The starting design is a nanobody modelled against an SCP2 domain-containing protein from Eubacteriales.

Target sequence: MGPMEKMIQDVMDKKLKEDFPQIQLPAVMKARVTKATALAEEYEDDELKIEDKDAGRTFEAKLTGKWFEYNLKILTKDGDVDTRFPEVPGVRSKIQIQAGGTAAVALLYGELMPHIIGEVG

Starting nanobody: QGQLVESGGGLVQPGGSLRLSCADAGSTFPIISMGWYRQAPGKERELVARIFGGIPMGYADFVKGRFTISRDNAKSTLYLQMNSLKPEDTAMYYCAKLVDGGSGRGKLYWGQGTRVTVSA

Computed backbone of the complex, before any changes:
Amino acid sequence: MGPMEKMIQDVMDKKLKEDFPQIQLPAVMKARVTKATALAEEYEDDELKIEDKDAGRTFEAKLTGKWFEYNLKILTKDGDVDTRFPEVPGVRSKIQIQAGGTAAVALLYGELMPHIIGEVG
Amino acid sequence: QGQLVESGGGLVQPGGSLRLSCADAGSTFPIISMGWYRQAPGKERELVARIFGGIPMGYADFVKGRFTISRDNAKSTLYLQMNSLKPEDTAMYYCAKLVDGGSGRGKLYWGQGTRVTVSA
Repeated sequence: MGPMEKMIQDVMDKKLKEDFPQIQLPAVMKARVTKATALAEEYEDDELKIEDKDAGRTFEAKLTGKWFEYNLKILTKDGDVDTRFPEVPGVRSKIQIQAGGTAAVALLYGELMPHIIGEVG
Repeated sequence: QGQLVESGGGLVQPGGSLRLSCADAGSTFPIISMGWYRQAPGKERELVARIFGGIPMGYADFVKGRFTISRDNAKSTLYLQMNSLKPEDTAMYYCAKLVDGGSGRGKLYWGQGTRVTVSA
């Protein structure tokens, strides 16, 4: 990269950081699950209606499942533990992830606690 | 558990600046994240800016580059530098922290707030 090209890149990088601070760091990160606990607490969704179109009938059903609680270590883009972050204890989720697994996490609307949005294979 | 004490609020003209401070006295638990929230009369409390693991990781859309969150670990103090203030920034500003409470769960703590008034 030539000197003029580097200078232009430096000016552009500074302007992006100044004008769009929210894009400097990823809002979605990977995390290693270091502890996984299935909670006794269960959830129950609103009633489901299952349609049997052949018979012209609907059935009512309930969706139930378990809450899980996880400890997370945030990962770098290369998959190593990112030591800039402390371990995050006790993150609750309806998503089942095995200990040692990888979660995708996000910092959502007005919250200080990371939210698990899925498992990453 | 440690107390959060905000300061630096006050009356300022539009276009002015304020620097809010949040002193974190007495905390013995690791900080997971911290943030500044605000609440205007008749409105719900809303996030202004947050730090996760000591790294700024989110500003509300209304900030539009005017505010900067930072933390001085040596002084255990969270800051919010507020520039180009507008009348709609008038609110009570709260500091919050999420800590590892030692029980295997995060615990959220709030300060008492400092008032910011932006008026001609």

Numbering runs sequentially along each chain, without an antibody scheme. The binder's CDR2 loop lays Phe52, Ile55 and Met57 on a mostly hydrophobic patch around target Met29, Phe85 and Leu107. Binder Ser33, Tyr37 and Arg50 hydrogen-bond to the backbone of the target loop from Leu107 to Leu112. In CDR3, Gly104 pairs with the backbone of target Gly90, and Arg105 forms a salt bridge with target Glu69. All structures and binding changes here are computed predictions, not measurements.

## Step 1: position 50

Swapping arginine 50 to lysine is predicted to weaken binding. Arg50 hydrogen-bonds to the backbone of target Leu107, Leu108 and Glu111. Lysine keeps the charge, but the variant cannot be placed reliably, so its contacts offer no explanation. The start remains the working design.

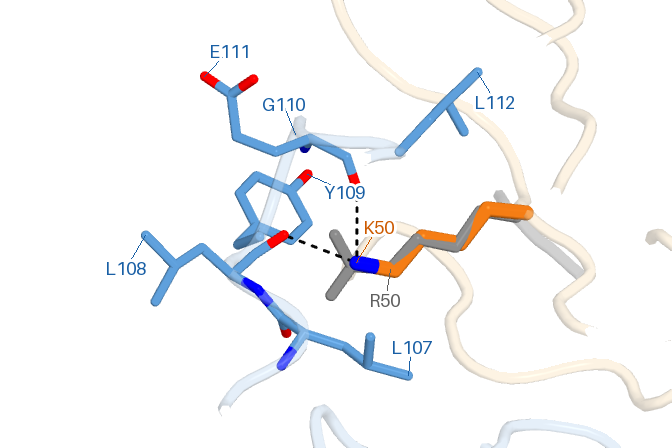
Arginine 50 to lysine beside target Leu107 to Leu112, with the old side chain gray, the new one orange and target residues blue. In every panel, a dashed line is a polar contact in that particular model; a bond that most other predictions lack is treated as absent in the text.

## Step 2: positions 54 and 108

With glycine 54 to glutamate and leucine 108 to threonine, the modelled interaction gets stronger. Gly54 has no lasting contact, whereas Glu54 rests against target Arg84 and shares a backbone hydrogen bond with it. Binder position 108 only grazes target Leu112 either way, and binder Arg50 loses its bond to target Leu107. The new contact plausibly helps, though neither swap is tested alone. Both enter the working design.

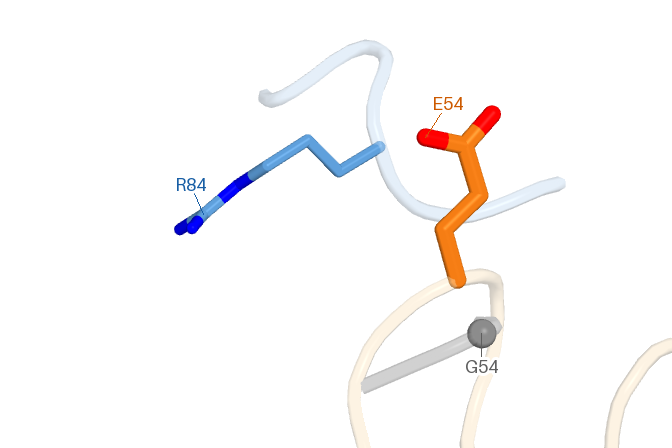
Glycine 54 to glutamate beside target Arg84.

## Step 3: positions 30 and 55

Changing proline 30 to isoleucine and isoleucine 55 to valine increases predicted affinity. In CDR1, Ile30 reaches target Pro86, where the binder's proline makes no steady contact. The smaller Val55 still lies against target Arg84 and Phe85. Added nonpolar packing may explain the gain, but the credit belongs to the pair, and both are carried forward.

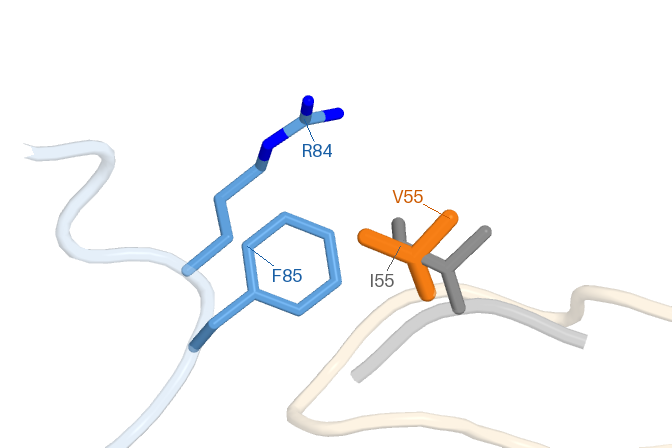
Isoleucine 55 to valine beside target Arg84 and Phe85.

## Step 4: position 98

The swap of leucine 98 to methionine makes the modelled interaction weaker and is dropped. Both side chains sit in CDR3 against target Leu112 and Met113, so the contacts do not explain the loss. Perhaps branched leucine fits more snugly than flexible methionine.

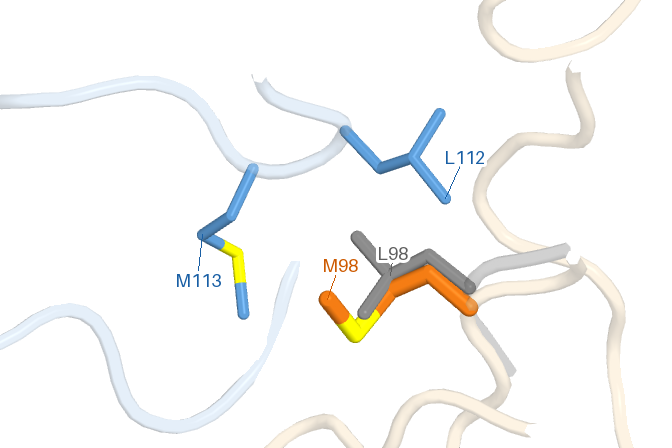
Leucine 98 to methionine beside target Leu112 and Met113.

## Step 5: positions 30 and 105

Together, isoleucine 30 to proline and arginine 105 to proline decrease predicted affinity. Binder position 30 lets go of target Pro86. Pro105 touches target Arg92 but, being uncharged, cannot keep the salt bridge to target Glu69. Either loss could matter, and neither swap is kept.

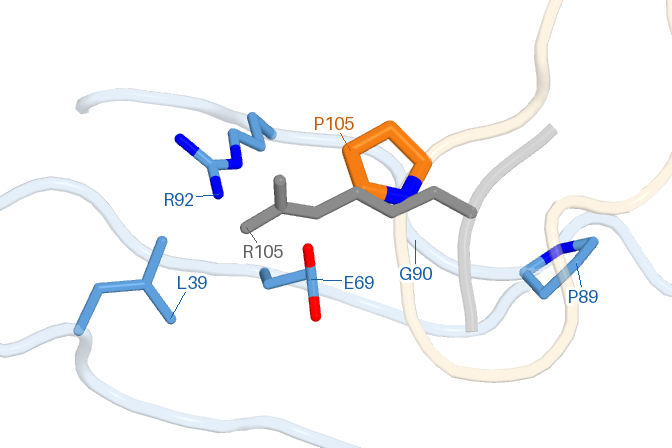
Arginine 105 to proline near target Glu69, Gly90 and Arg92.

## Step 6: positions 33 and 57

Serine 33 to alanine, paired with methionine 57 to tryptophan, is predicted to weaken binding. Ala33 lacks the hydroxyl that bonds to target Leu112. Trp57 gains target Leu25 and a bond to the backbone of target Pro26, but leaves target Phe85. Binder Ile30, Phe52 and Glu54 also lose some packing, which suggests that the bulky ring shifts the fit. The working design stands.

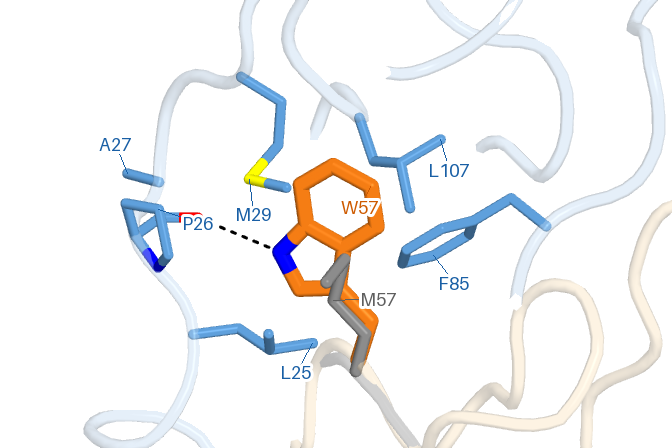
Methionine 57 to tryptophan near target Leu25, Pro26, Met29 and Phe85, with the old binder overlaid on the new pose.

## Step 7: positions 50 and 52

After arginine 50 to methionine and phenylalanine 52 to serine, the modelled interaction gets far weaker. Phe52 nestles among target Met29, Ile74, Phe85, Val88, Leu107 and Pro114, a hydrophobic site that small, polar serine is unlikely to fill. Methionine also lacks arginine's hydrogen-bond donors. The variant has no dependable pose for checking either idea, and it is set aside.

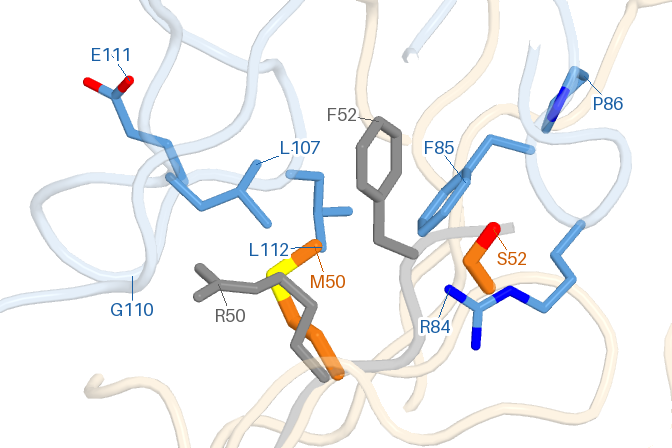
Phenylalanine 52 to serine and arginine 50 to methionine near target Phe85, Leu107 and Leu112, with the variant overlaid on the earlier pose.

## Step 8: position 50

Changing arginine 50 to asparagine leaves predicted affinity about the same. Asn50 only brushes target Leu107, Glu111 and Leu112, giving up arginine's packing and hydrogen bonding. Binder Leu47 gains contact with target Tyr109, which may compensate. Arginine therefore looks dispensable in this background, although it stays in the working design.

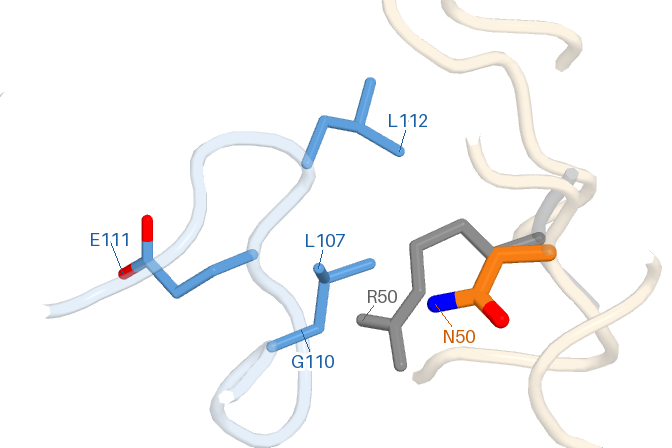
Arginine 50 to asparagine beside target Leu107, Glu111 and Leu112.

## Step 9: positions 30 and 104

Combining isoleucine 30 to proline with glycine 104 to glutamate weakens the modelled interaction. Position 30 again loses target Pro86, and position 104 loses its backbone bond to target Gly90. The binder's neighbouring Arg105 also parts from target Glu69, so the disturbance seems to spread along CDR3. Both swaps are discarded.

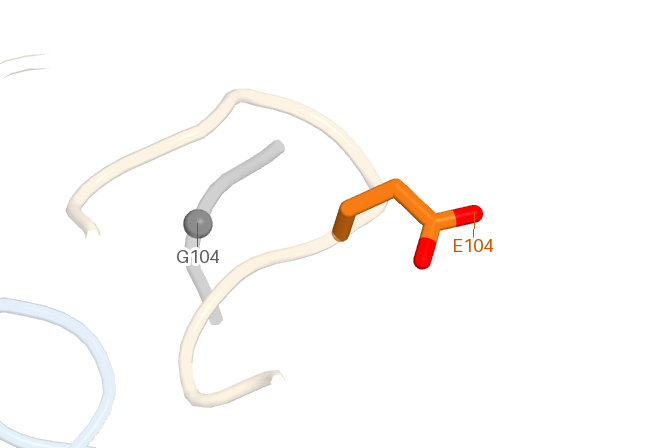
Glycine 104 to glutamate, with the old binder overlaid on the new pose and no target residue near enough to draw.

## Step 10: position 33

On its own, serine 33 to alanine makes little difference to predicted binding. Alanine keeps the packing against target Leu112 without the hydrogen bond, while a new bond appears between binder Tyr59 and target Gln24. This points to tryptophan as the likelier cause of the loss in step 6. The working design retains Ser33.

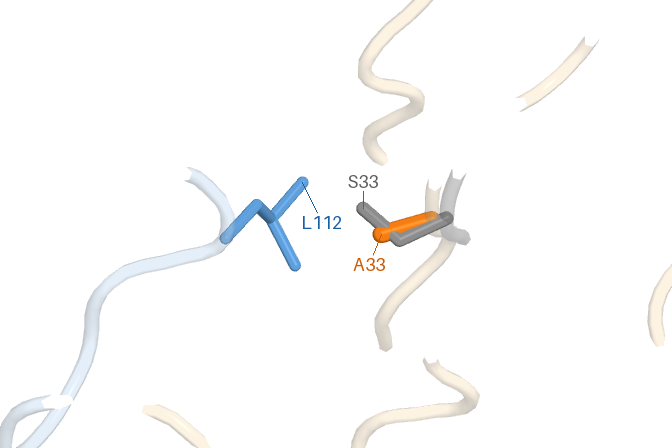
Serine 33 to alanine beside target Leu112.

## Step 11: position 104

With glycine 104 to arginine, predicted affinity decreases. The backbone bond to target Gly90 disappears, and Arg104 merely skims target Pro89. Side chains of opposite charge both lose this bond, suggesting that glycine's small size or backbone freedom lets CDR3 meet the target strand. Glycine stays.

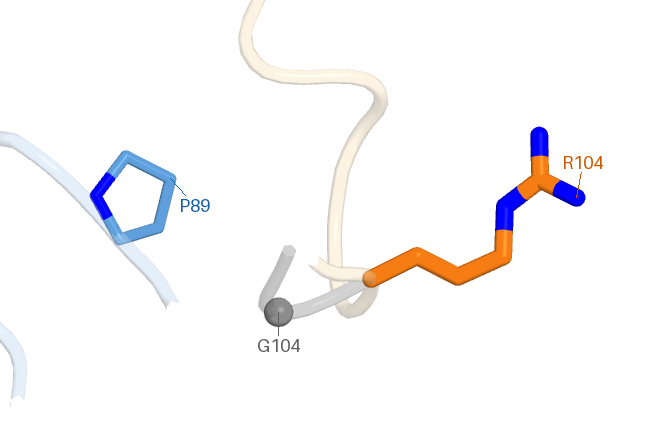
Glycine 104 to arginine beside target Pro89.

## Step 12: positions 54 and 105

The pairing of glutamate 54 to glycine and arginine 105 to proline is predicted to weaken binding. Gly54 keeps the backbone bond to target Arg84 but has no side chain to lay against it. Pro105 contacts target Glu69 and Gly90 without a salt bridge. Each swap removes a charge that complements the target, so either may contribute, and neither is adopted.

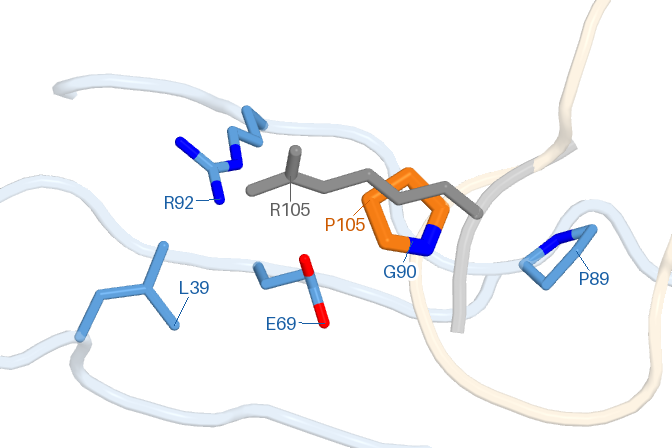
Arginine 105 to proline near target Glu69, Pro89 and Gly90.

## Step 13: positions 53 and 106

Swapping glycine 53 to leucine and glycine 106 to glutamate sharply decreases predicted affinity. Binder Gly53 lightly touches target Arg84 to Pro86, and binder Gly106 grazes target Pro89 and Met113. Larger side chains might crowd these spots or reshape the loops, but no trustworthy pose shows which. The working design is unchanged.

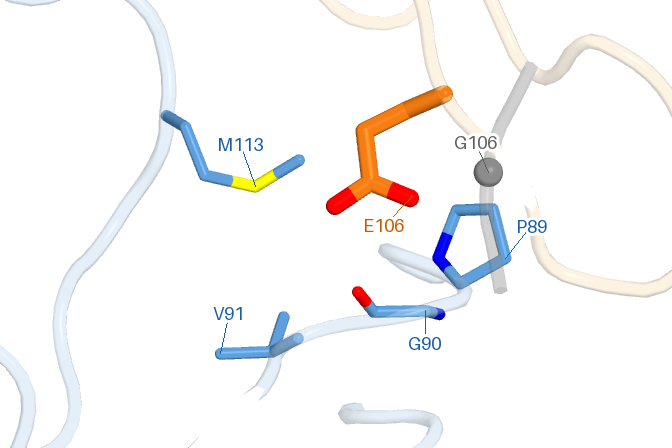
Glycine 106 to glutamate near target Pro89, Gly90, Val91 and Met113.

## Step 14: position 106

Glycine 106 to proline is predicted to strengthen binding. Where glycine hardly reaches target Pro89 and Met113, the proline ring settles against both. A compact nonpolar group suits these neighbours, and it may also stiffen CDR3 in a useful shape. This swap joins the working design.

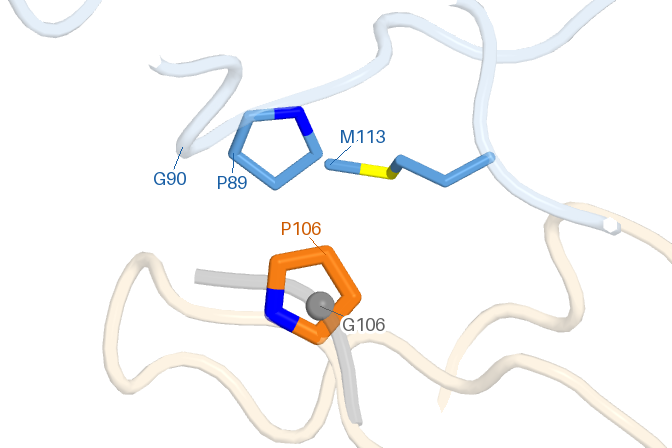
Glycine 106 to proline beside target Pro89, Gly90 and Met113.

## Step 15: positions 54 and 100

With glutamate 54 to arginine and aspartate 100 to isoleucine, the modelled interaction becomes much weaker. Arg54 keeps the backbone bond to target Arg84 but loses the packing, possibly through charge repulsion. Ile100 touches target Pro89 as aspartate does, yet binder Gly104 loses its bond to target Gly90. The two effects cannot be separated, and the pair is dropped.

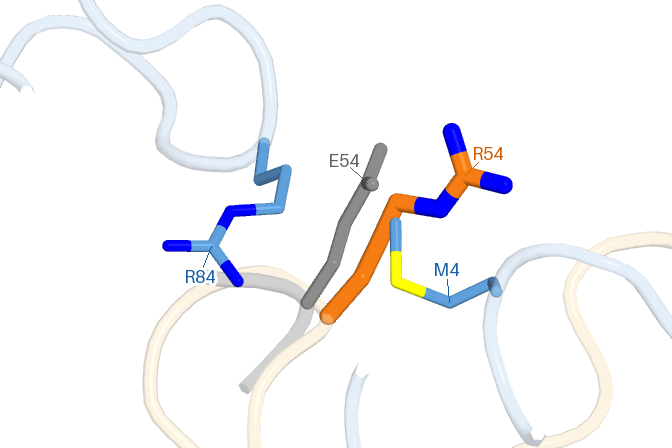
Glutamate 54 to arginine near target Met4 and Arg84, with the old binder overlaid on the new pose.

## Step 16: positions 30 and 32

Isoleucine 30 to proline plus isoleucine 32 to phenylalanine brings a large decrease in predicted affinity. Ile32 contacts target Val88, whereas Phe32 spreads across target Pro86 to Pro89. Meanwhile, binder positions 30, 100 and 104 lose target Pro86, Pro89 and Gly90 respectively, although binder Pro106 now meets that glycine. The larger ring may displace CDR3, but it is not tested alone. Neither swap is kept.

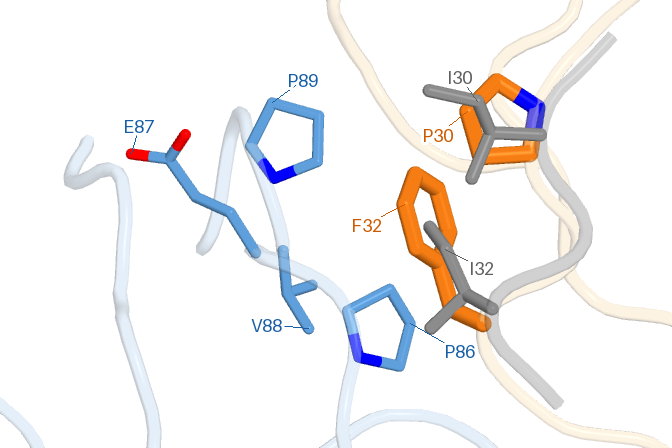
Isoleucine 32 to phenylalanine and isoleucine 30 to proline beside target Pro86 to Pro89.

## The resulting design

The best design is the one from step 14, with far stronger predicted binding than the start and a confidently modelled interface. It differs from the start at Ile30, Glu54, Val55, Pro106 and Thr108.

Final nanobody: QGQLVESGGGLVQPGGSLRLSCADAGSTFIIISMGWYRQAPGKERELVARIFGEVPMGYADFVKGRFTISRDNAKSTLYLQMNSLKPEDTAMYYCAKLVDGGSGRPKTYWGQGTRVTVSA

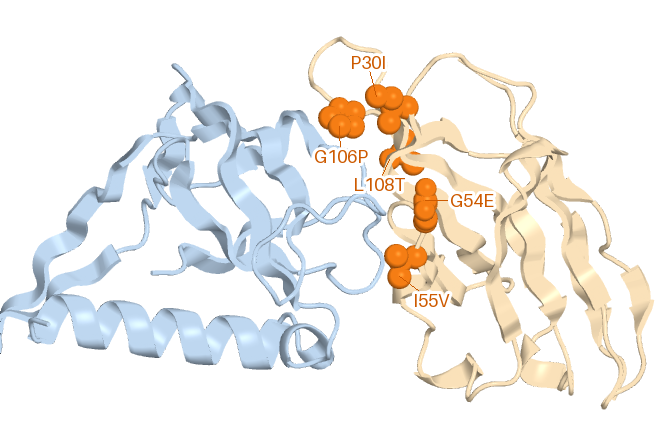
The whole final complex, with the target pale blue, the binder pale orange and side chains that differ from the start as orange spheres.

The predictions favor a hydrophobic centre, with the binder's aromatic Phe52 and moderately sized Val55 and Met57 around target Phe85. Nonpolar contacts extend it: binder Ile30 on target Pro86, Ile32 on target Val88, Leu98 on target Leu112 and Met113, and Pro106 on target Pro89 and Met113.

They also favor glycine at binder position 104 for backbone pairing, glutamate at 54 facing target Arg84, and arginine at 105 facing target Glu69. The preferences at 98, 104 and 106 rest on single swaps, while the others come from pairs and are less certain. Binder position 33 tolerates alanine, and 50 tolerates asparagine, though lysine there fares worse in the starting design.

The predictions disfavor variants that strip the binder's ring at 52, add bulk at 32, 53 or 57, remove its complementary charges, or break the backbone bond between CDR3 and target Gly90.